A nanobody against a DUF3168 domain-containing protein

The starting design is a nanobody that sits across loops and strands of its target, a DUF3168 domain-containing protein. None of these binders was made or assayed, so structures and binding effects alike are predictions.

Target sequence: MSQLGDLRQELVDALDGLDLNLYTHVPGRMALPGAFIMAGSPYIESGETLGERTVRFEVVVCTQAGDNNSETSALDELIESAQAALEAEDWLVEQVSQPYAMSFNNAQGLVTAITVTTPVTFTQGA

Starting nanobody, numbered sequentially: EVKLVESGGGLVQPGGSLRLSCAASGFSVGVNIMAWYRQTPGKQRDLVADISVDGDTYYGDSVKGRFTISRDNTKNTVYLQMNSLKPEDTAVYYCTAQIIYGGGRPTIEFSWGQGTQVTVSS

Modelled complex:
Amino acid sequence: MSQLGDLRQELVDALDGLDLNLYTHVPGRMALPGAFIMAGSPYIESGETLGERTVRFEVVVCTQAGDNNSETSALDELIESAQAALEAEDWLVEQVSQPYAMSFNNAQGLVTAITVTTPVTFTQGA
Amino acid sequence: EVKLVESGGGLVQPGGSLRLSCAASGFSVGVNIMAWYRQTPGKQRDLVADISVDGDTYYGDSVKGRFTISRDNTKNTVYLQMNSLKPEDTAVYYCTAQIIYGGGRPTIEFSWGQGTQVTVSS
């Protein structure tokens, strides 16, 4: 598994205690509530030191779409819990998007993207 | 411009086979979610099959074991192999894409082909 793949798995593992359906990539069929991981933009950029890079992911947290008030409260609680879980594993939360609708093959979700970064030194093999 | 073009539909006897093709342009089938839907007159369209970015597949209960979704990334084409066809499979079949755009606010755009008619009758 690549170092980038390992980092995706670290993000999923960080969220494991939140009782979410977790995906390392965008799923076609989304079980809700859940979260999936995407590469950020920029995905990899220069770090502060020679040989260090900043890697960026989007952690998209998803709840079921429905009535505004109860869904907004549920999503706010999920965002707060997800941020705390990610920060506890030393991910920097860079920003959180406004909530927005996202359609999956099997459901419509109310979602938000949590942009996270971490410093990485990539190895050049053995 | 995103474009999906289905082909391979037609008239076939019960028990027969057809292979549908969906040629895509403007995006890569290998890094987006691809699906086949079908619609019979007077009913809502139904998900027939999908294939996710990581290659996992899903099939509707009525087609499980008879239909196979696949993709060929070099031809940027998605296929639906339909075996053991039944009259109930008669429908317009649509190729669809969920095209994923990244950034600080990721989005999914649904794109649909024009459809191809499959008719199963004796």

CDR3 lies over the target's strands, around Met38 and from Tyr100 to Phe104. The binder's Ile33 in CDR1 and Tyr58 in CDR2 rest on the target loop running from Val26 to Arg29, while its Tyr37, Asp50 and Gln98 hydrogen-bond to target Asn105. Every mutation below is in the binder and is compared with the best design so far.

What does glutamate in place of Ser52 in CDR2 do?

Prediction: The modelled interaction gets stronger. Serine has no lasting contact, whereas glutamate lies against target Pro27 and hydrogen-bonds to the backbone of Gly28 and Arg29. Its longer side chain probably brings a carboxylate within reach of the loop's amide groups. The mutation is kept.

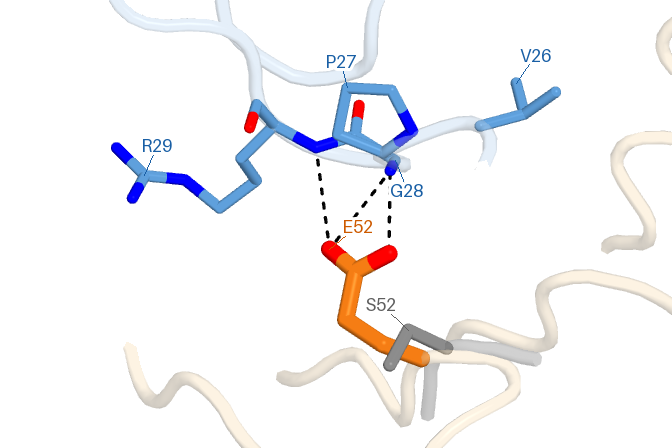
Glutamate (orange) in place of Ser52 (gray), with target Val26 to Arg29 (blue). Each close-up shows one of several predicted models, with close polar atoms joined by dashes; the description keeps to bonds found in a majority of the models.

How does alanine in place of Ile100 in CDR3 fare?

Prediction: It brings a predicted gain and is carried forward. Isoleucine touches target Val26 and Met38, and alanine keeps only Val26. The contacts alone do not explain the gain, though a smaller side chain may relieve crowding.

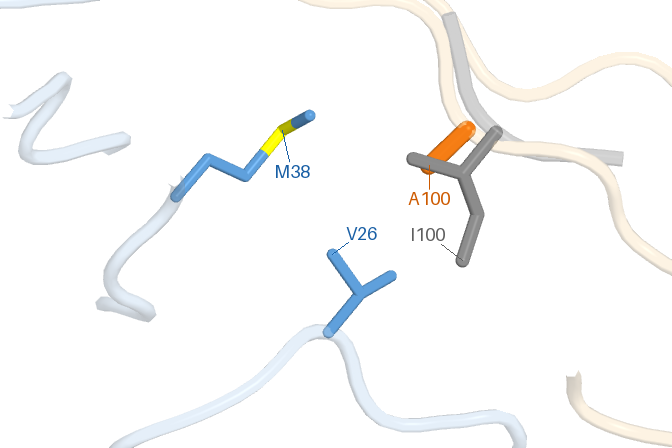
Alanine in place of Ile100, with target Val26 and Met38.

What follows from serine in place of Glu52 and arginine in place of Tyr101 in CDR3?

Prediction: The pair is expected to reduce affinity and is dropped. Serine gives up the hydrogen bonds to target Gly28 and Arg29, while either residue at 101 only grazes target Met38. Given the first round, losing glutamate is the likelier cause.

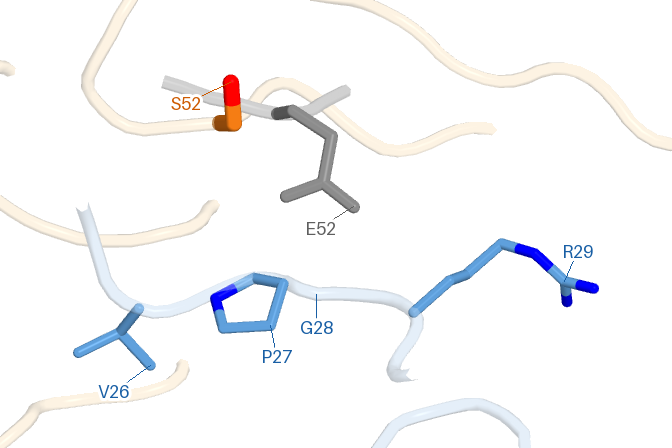
Serine in place of Glu52, with target Val26 to Arg29.

What about valine in place of both Gly103 and Ile108 in CDR3?

Prediction: The predicted effect is negative, and neither is kept. Ile108 fits against target Val26, Met102 and Phe104, but the shorter valine reaches only Met102. Binder position 103 stays peripheral, and binder Gln98 loses its bond to target Asn105. Reduced hydrophobic packing is a plausible cause, although this round cannot separate the mutations.

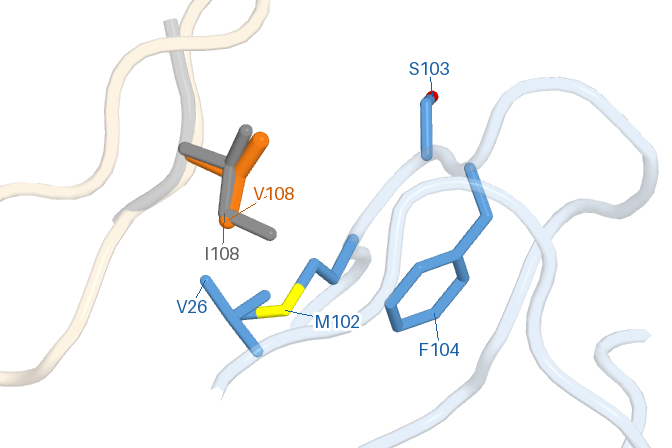
Valine in place of Ile108, with target Val26 and Met102 to Phe104.

How does the design respond to serine in place of Glu52 and glycine in place of Arg105 in CDR3?

Prediction: The predicted loss is large, and the pair is discarded. The variant cannot be placed reliably on the target, so its contacts are unknown. Removing both glutamate's backbone bonds and arginine's packing against target Tyr100 may loosen two separate anchors at once.

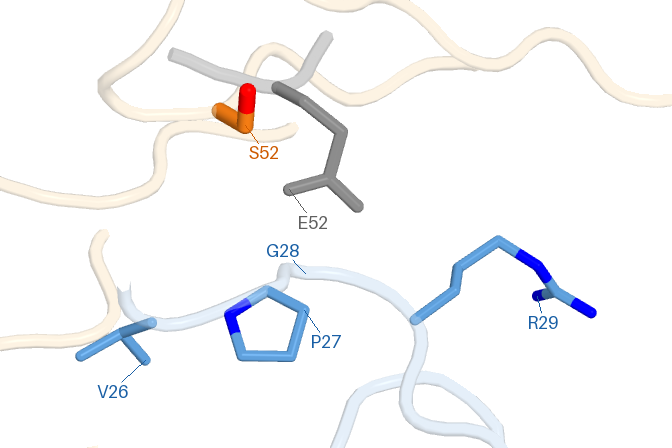
Serine in place of Glu52, beside target Val26, Pro27, Gly28 and Arg29.

What happens with glutamate in place of Tyr58 in CDR2 and tyrosine in place of Gly104 in CDR3?

Prediction: The modelled interaction gets weaker, so both are set aside. Tyr58 lies against target Arg29, which glutamate hardly reaches despite its opposite charge, and binder Asp50 also loses that contact. The new tyrosine meets target Gln95, where glycine only skims the surface. Either mutation could be responsible.

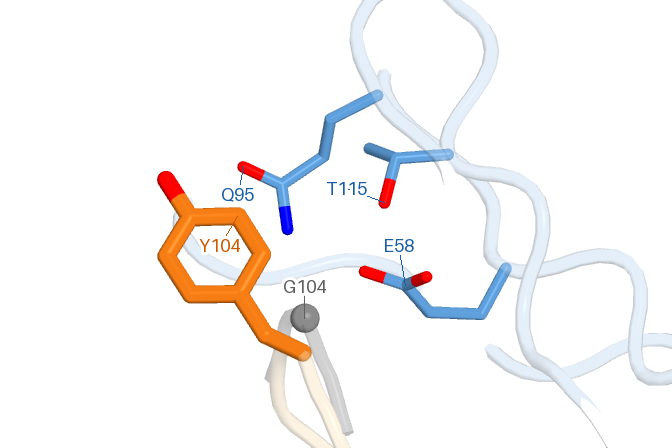
Tyrosine in place of Gly104, with target Glu58, Gln95 and Thr115.

What comes of valine in place of Ile33 in CDR1 and serine in place of Gly102 in CDR3?

Prediction: Together they are expected to enhance affinity, and both are carried forward. Valine keeps target Gly28 but releases Val26 and Pro27. Where glycine merely brushes target Met38, serine hydrogen-bonds to the backbone of Ala39. Binder Gln98 also switches from target Asn105 to the Pro27 backbone. The new bonds may help, but neither mutation can be credited alone.

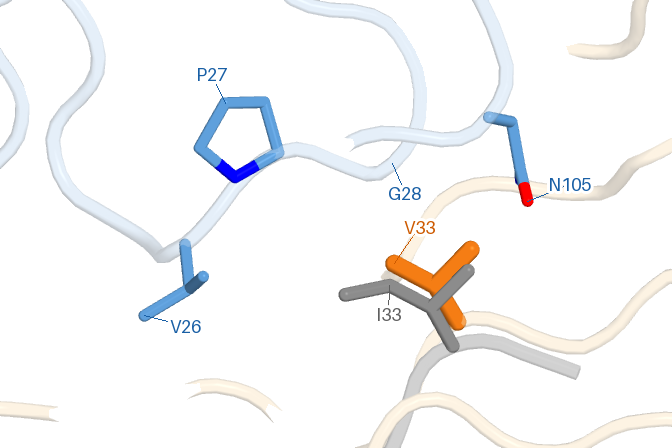
Valine in place of Ile33, with target Val26 to Gly28 and Asn105.

How do threonine in place of Glu52 and histidine in place of Gly104 fare?

Prediction: They give a predicted loss and are not retained. Threonine only grazes target Gly28 and seems too short to make glutamate's backbone bonds. Histidine settles against target Gln95, and CDR2 picks up target His25, but these additions apparently do not compensate.

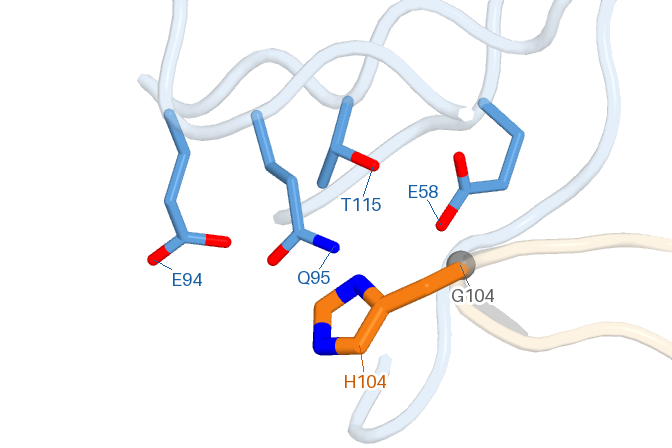
Histidine in place of Gly104, with target Glu58, Glu94, Gln95 and Thr115.

What does tyrosine in place of Phe110 in CDR3 do?

Prediction: Modelled affinity is essentially unchanged, so phenylalanine stays. Both rings rest on target Ser103. Tyrosine adds a hydrogen bond to that residue's backbone but loses packing against target Phe104, perhaps an even trade.

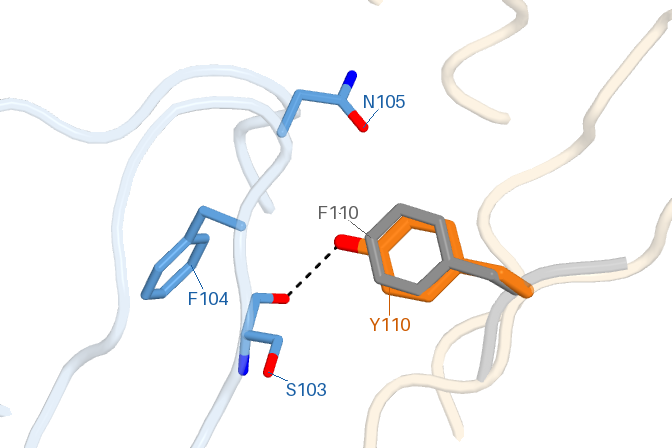
Tyrosine in place of Phe110, with target Ser103, Phe104 and Asn105.

What about tyrosine in place of Gly104 with phenylalanine in place of Arg105?

Prediction: The predicted effect is negative, and the pair is dropped. Phenylalanine keeps arginine's contact with target Tyr100 and adds target Ser97 and Gln98, while the new tyrosine only brushes target Gln95 and Ser97. The contacts do not explain the loss, though CDR3 may need glycine's backbone flexibility.

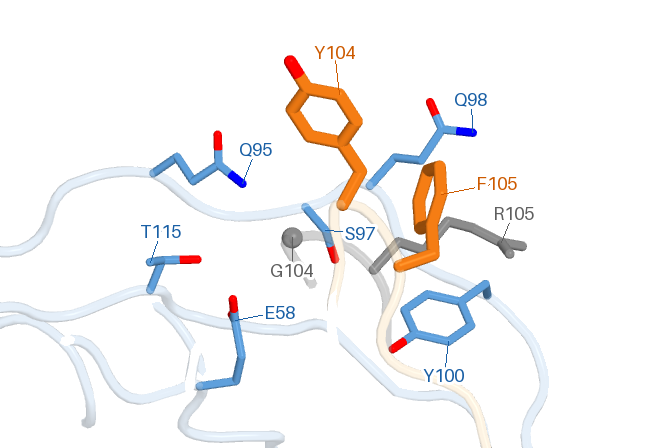
Tyrosine in place of Gly104 and phenylalanine in place of Arg105, with target Gln95, Ser97, Gln98 and Tyr100.

What follows from glutamate in place of Pro106 in CDR3?

Prediction: The modelled interaction gets far weaker, and proline stays. No reliable binding position emerges for the variant. Proline nestles among target Met38, Glu58, Val60 and Ala113, and its backbone hydrogen-bonds to target Tyr100. Glutamate would likely relax the loop's shape and put a charge in a largely nonpolar patch, beside another acidic side chain.

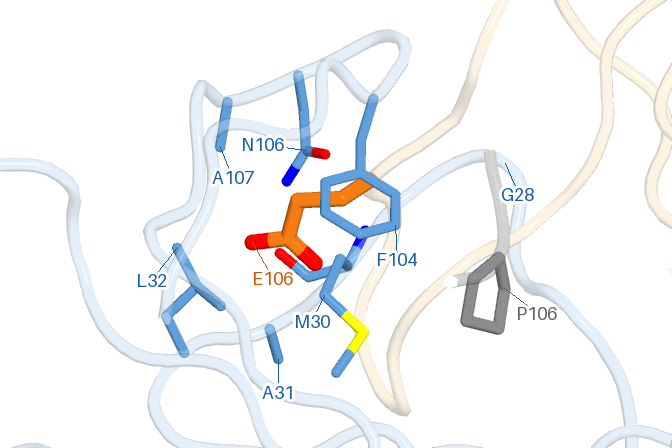
Glutamate in place of Pro106, overlaid on the earlier design's pose, with target Gly28, Met30 to Leu32 and Phe104.

What happens with serine in place of Glu52 and leucine in place of Gln98 in CDR3?

Prediction: The pair is expected to reduce affinity greatly and is discarded. Both positions lose their hydrogen bonds to the backbone of target Pro27 to Arg29, and the nanobody shifts. Leucine now lies against target Val26, Phe36 and Met38, while serine grazes target Arg8. The lost polar contacts probably help orient the binder.

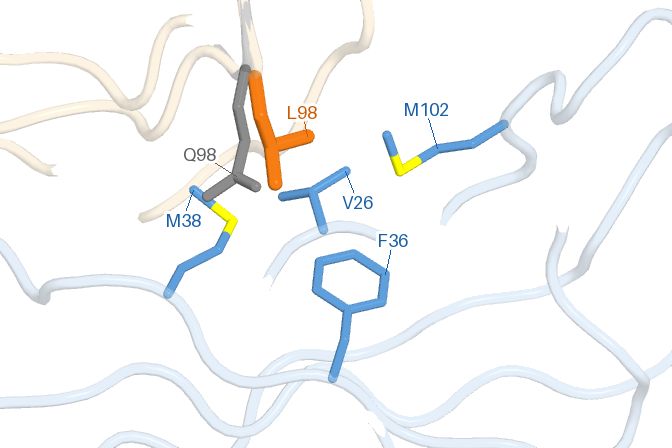
Leucine in place of Gln98, with the earlier binder overlaid on the variant's pose, beside target Val26, Phe36, Met38 and Met102.

How does the design respond to arginine in place of Gly103 and histidine in place of Phe110?

Prediction: The result is a predicted loss, so neither is kept. Arginine, like glycine, scarcely meets target Ser41. Histidine bonds to the backbone of target Ser103 but lacks phenylalanine's packing there and on Phe104, and binder Asp50 loses its bond to target Asn105. The smaller, more polar ring may be partly responsible.

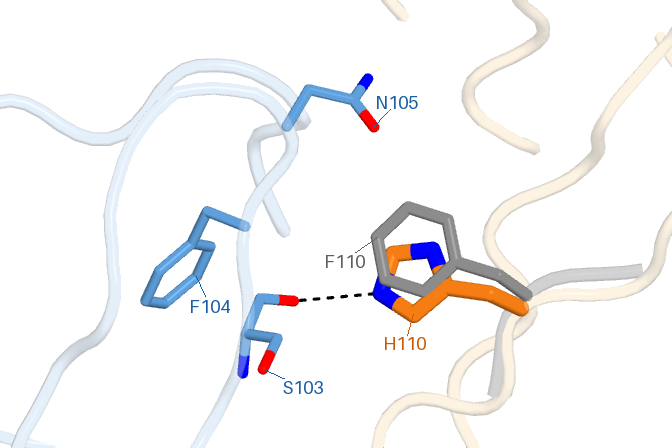
Histidine in place of Phe110, with target Ser103, Phe104 and Asn105.

What comes of glutamine in place of Ser102?

Prediction: The modelled interaction weakens, and serine remains. Glutamine preserves the bond to the target's Ala39 backbone and adds packing on Met38, but binder Ala100 loses target Val26. The longer side chain may nudge CDR3 out of position.

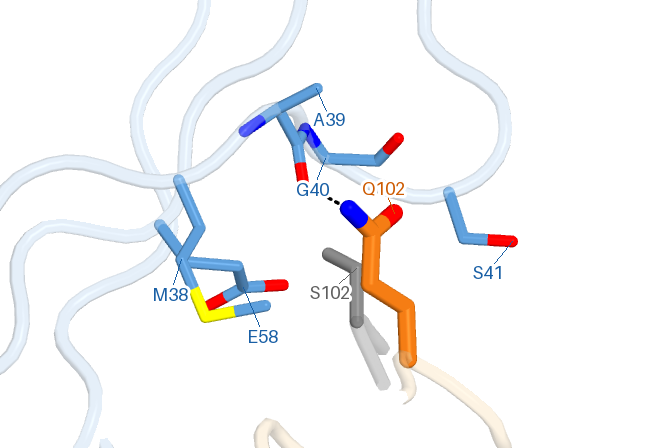
Glutamine in place of Ser102, with target Met38 to Ser41 and Glu58.

How does methionine in place of Ile108 fare?

Prediction: It is expected to reduce affinity and is not adopted. Both residues touch target Val26, Met102 and Phe104, so the contacts offer no explanation. The stiffer, branched isoleucine may fit better.

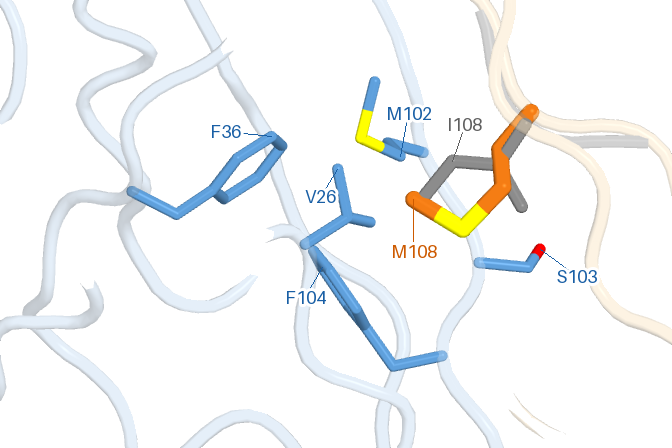
Methionine in place of Ile108, with target Val26, Phe36 and Met102 to Phe104.

The best design overall carries Val33, Glu52, Ala100 and Ser102. It shows a large predicted gain over the start, and its interface is modelled with moderate confidence.

Final sequence: EVKLVESGGGLVQPGGSLRLSCAASGFSVGVNVMAWYRQTPGKQRDLVADIEVDGDTYYGDSVKGRFTISRDNTKNTVYLQMNSLKPEDTAVYYCTAQIAYSGGRPTIEFSWGQGTQVTVSS

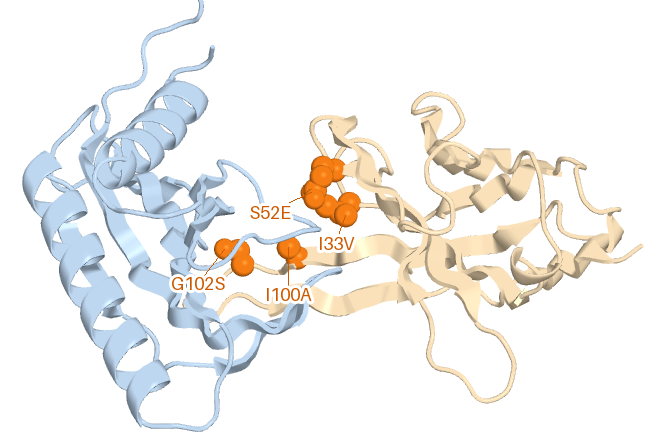
The final complex, with the target pale blue, the binder pale orange and side chains that differ from the start as orange spheres.

Against this target, the predictions favor a binder that hydrogen-bonds to exposed backbone and packs closely on the strands. Along the target loop from Pro27 to Arg29, that means glutamate at binder position 52, supported by Gln98 and Tyr58. Over the strands, it means proline at 106, isoleucine at 108 and phenylalanine or tyrosine at 110, with Arg105 against target Tyr100. The binder's Tyr37, Leu47 and Asp50 hold target Asn105.

The predictions also favor small residues at binder positions 100 and 102, namely alanine and serine. Val33, Gly103 and Gly104 belong to the favored design too, though the evidence for them comes only from paired mutations. The changes to avoid are shortening Glu52, putting an acidic residue in place of Pro106, and adding bulk at positions 102 to 104, where extra contacts bring no predicted gain.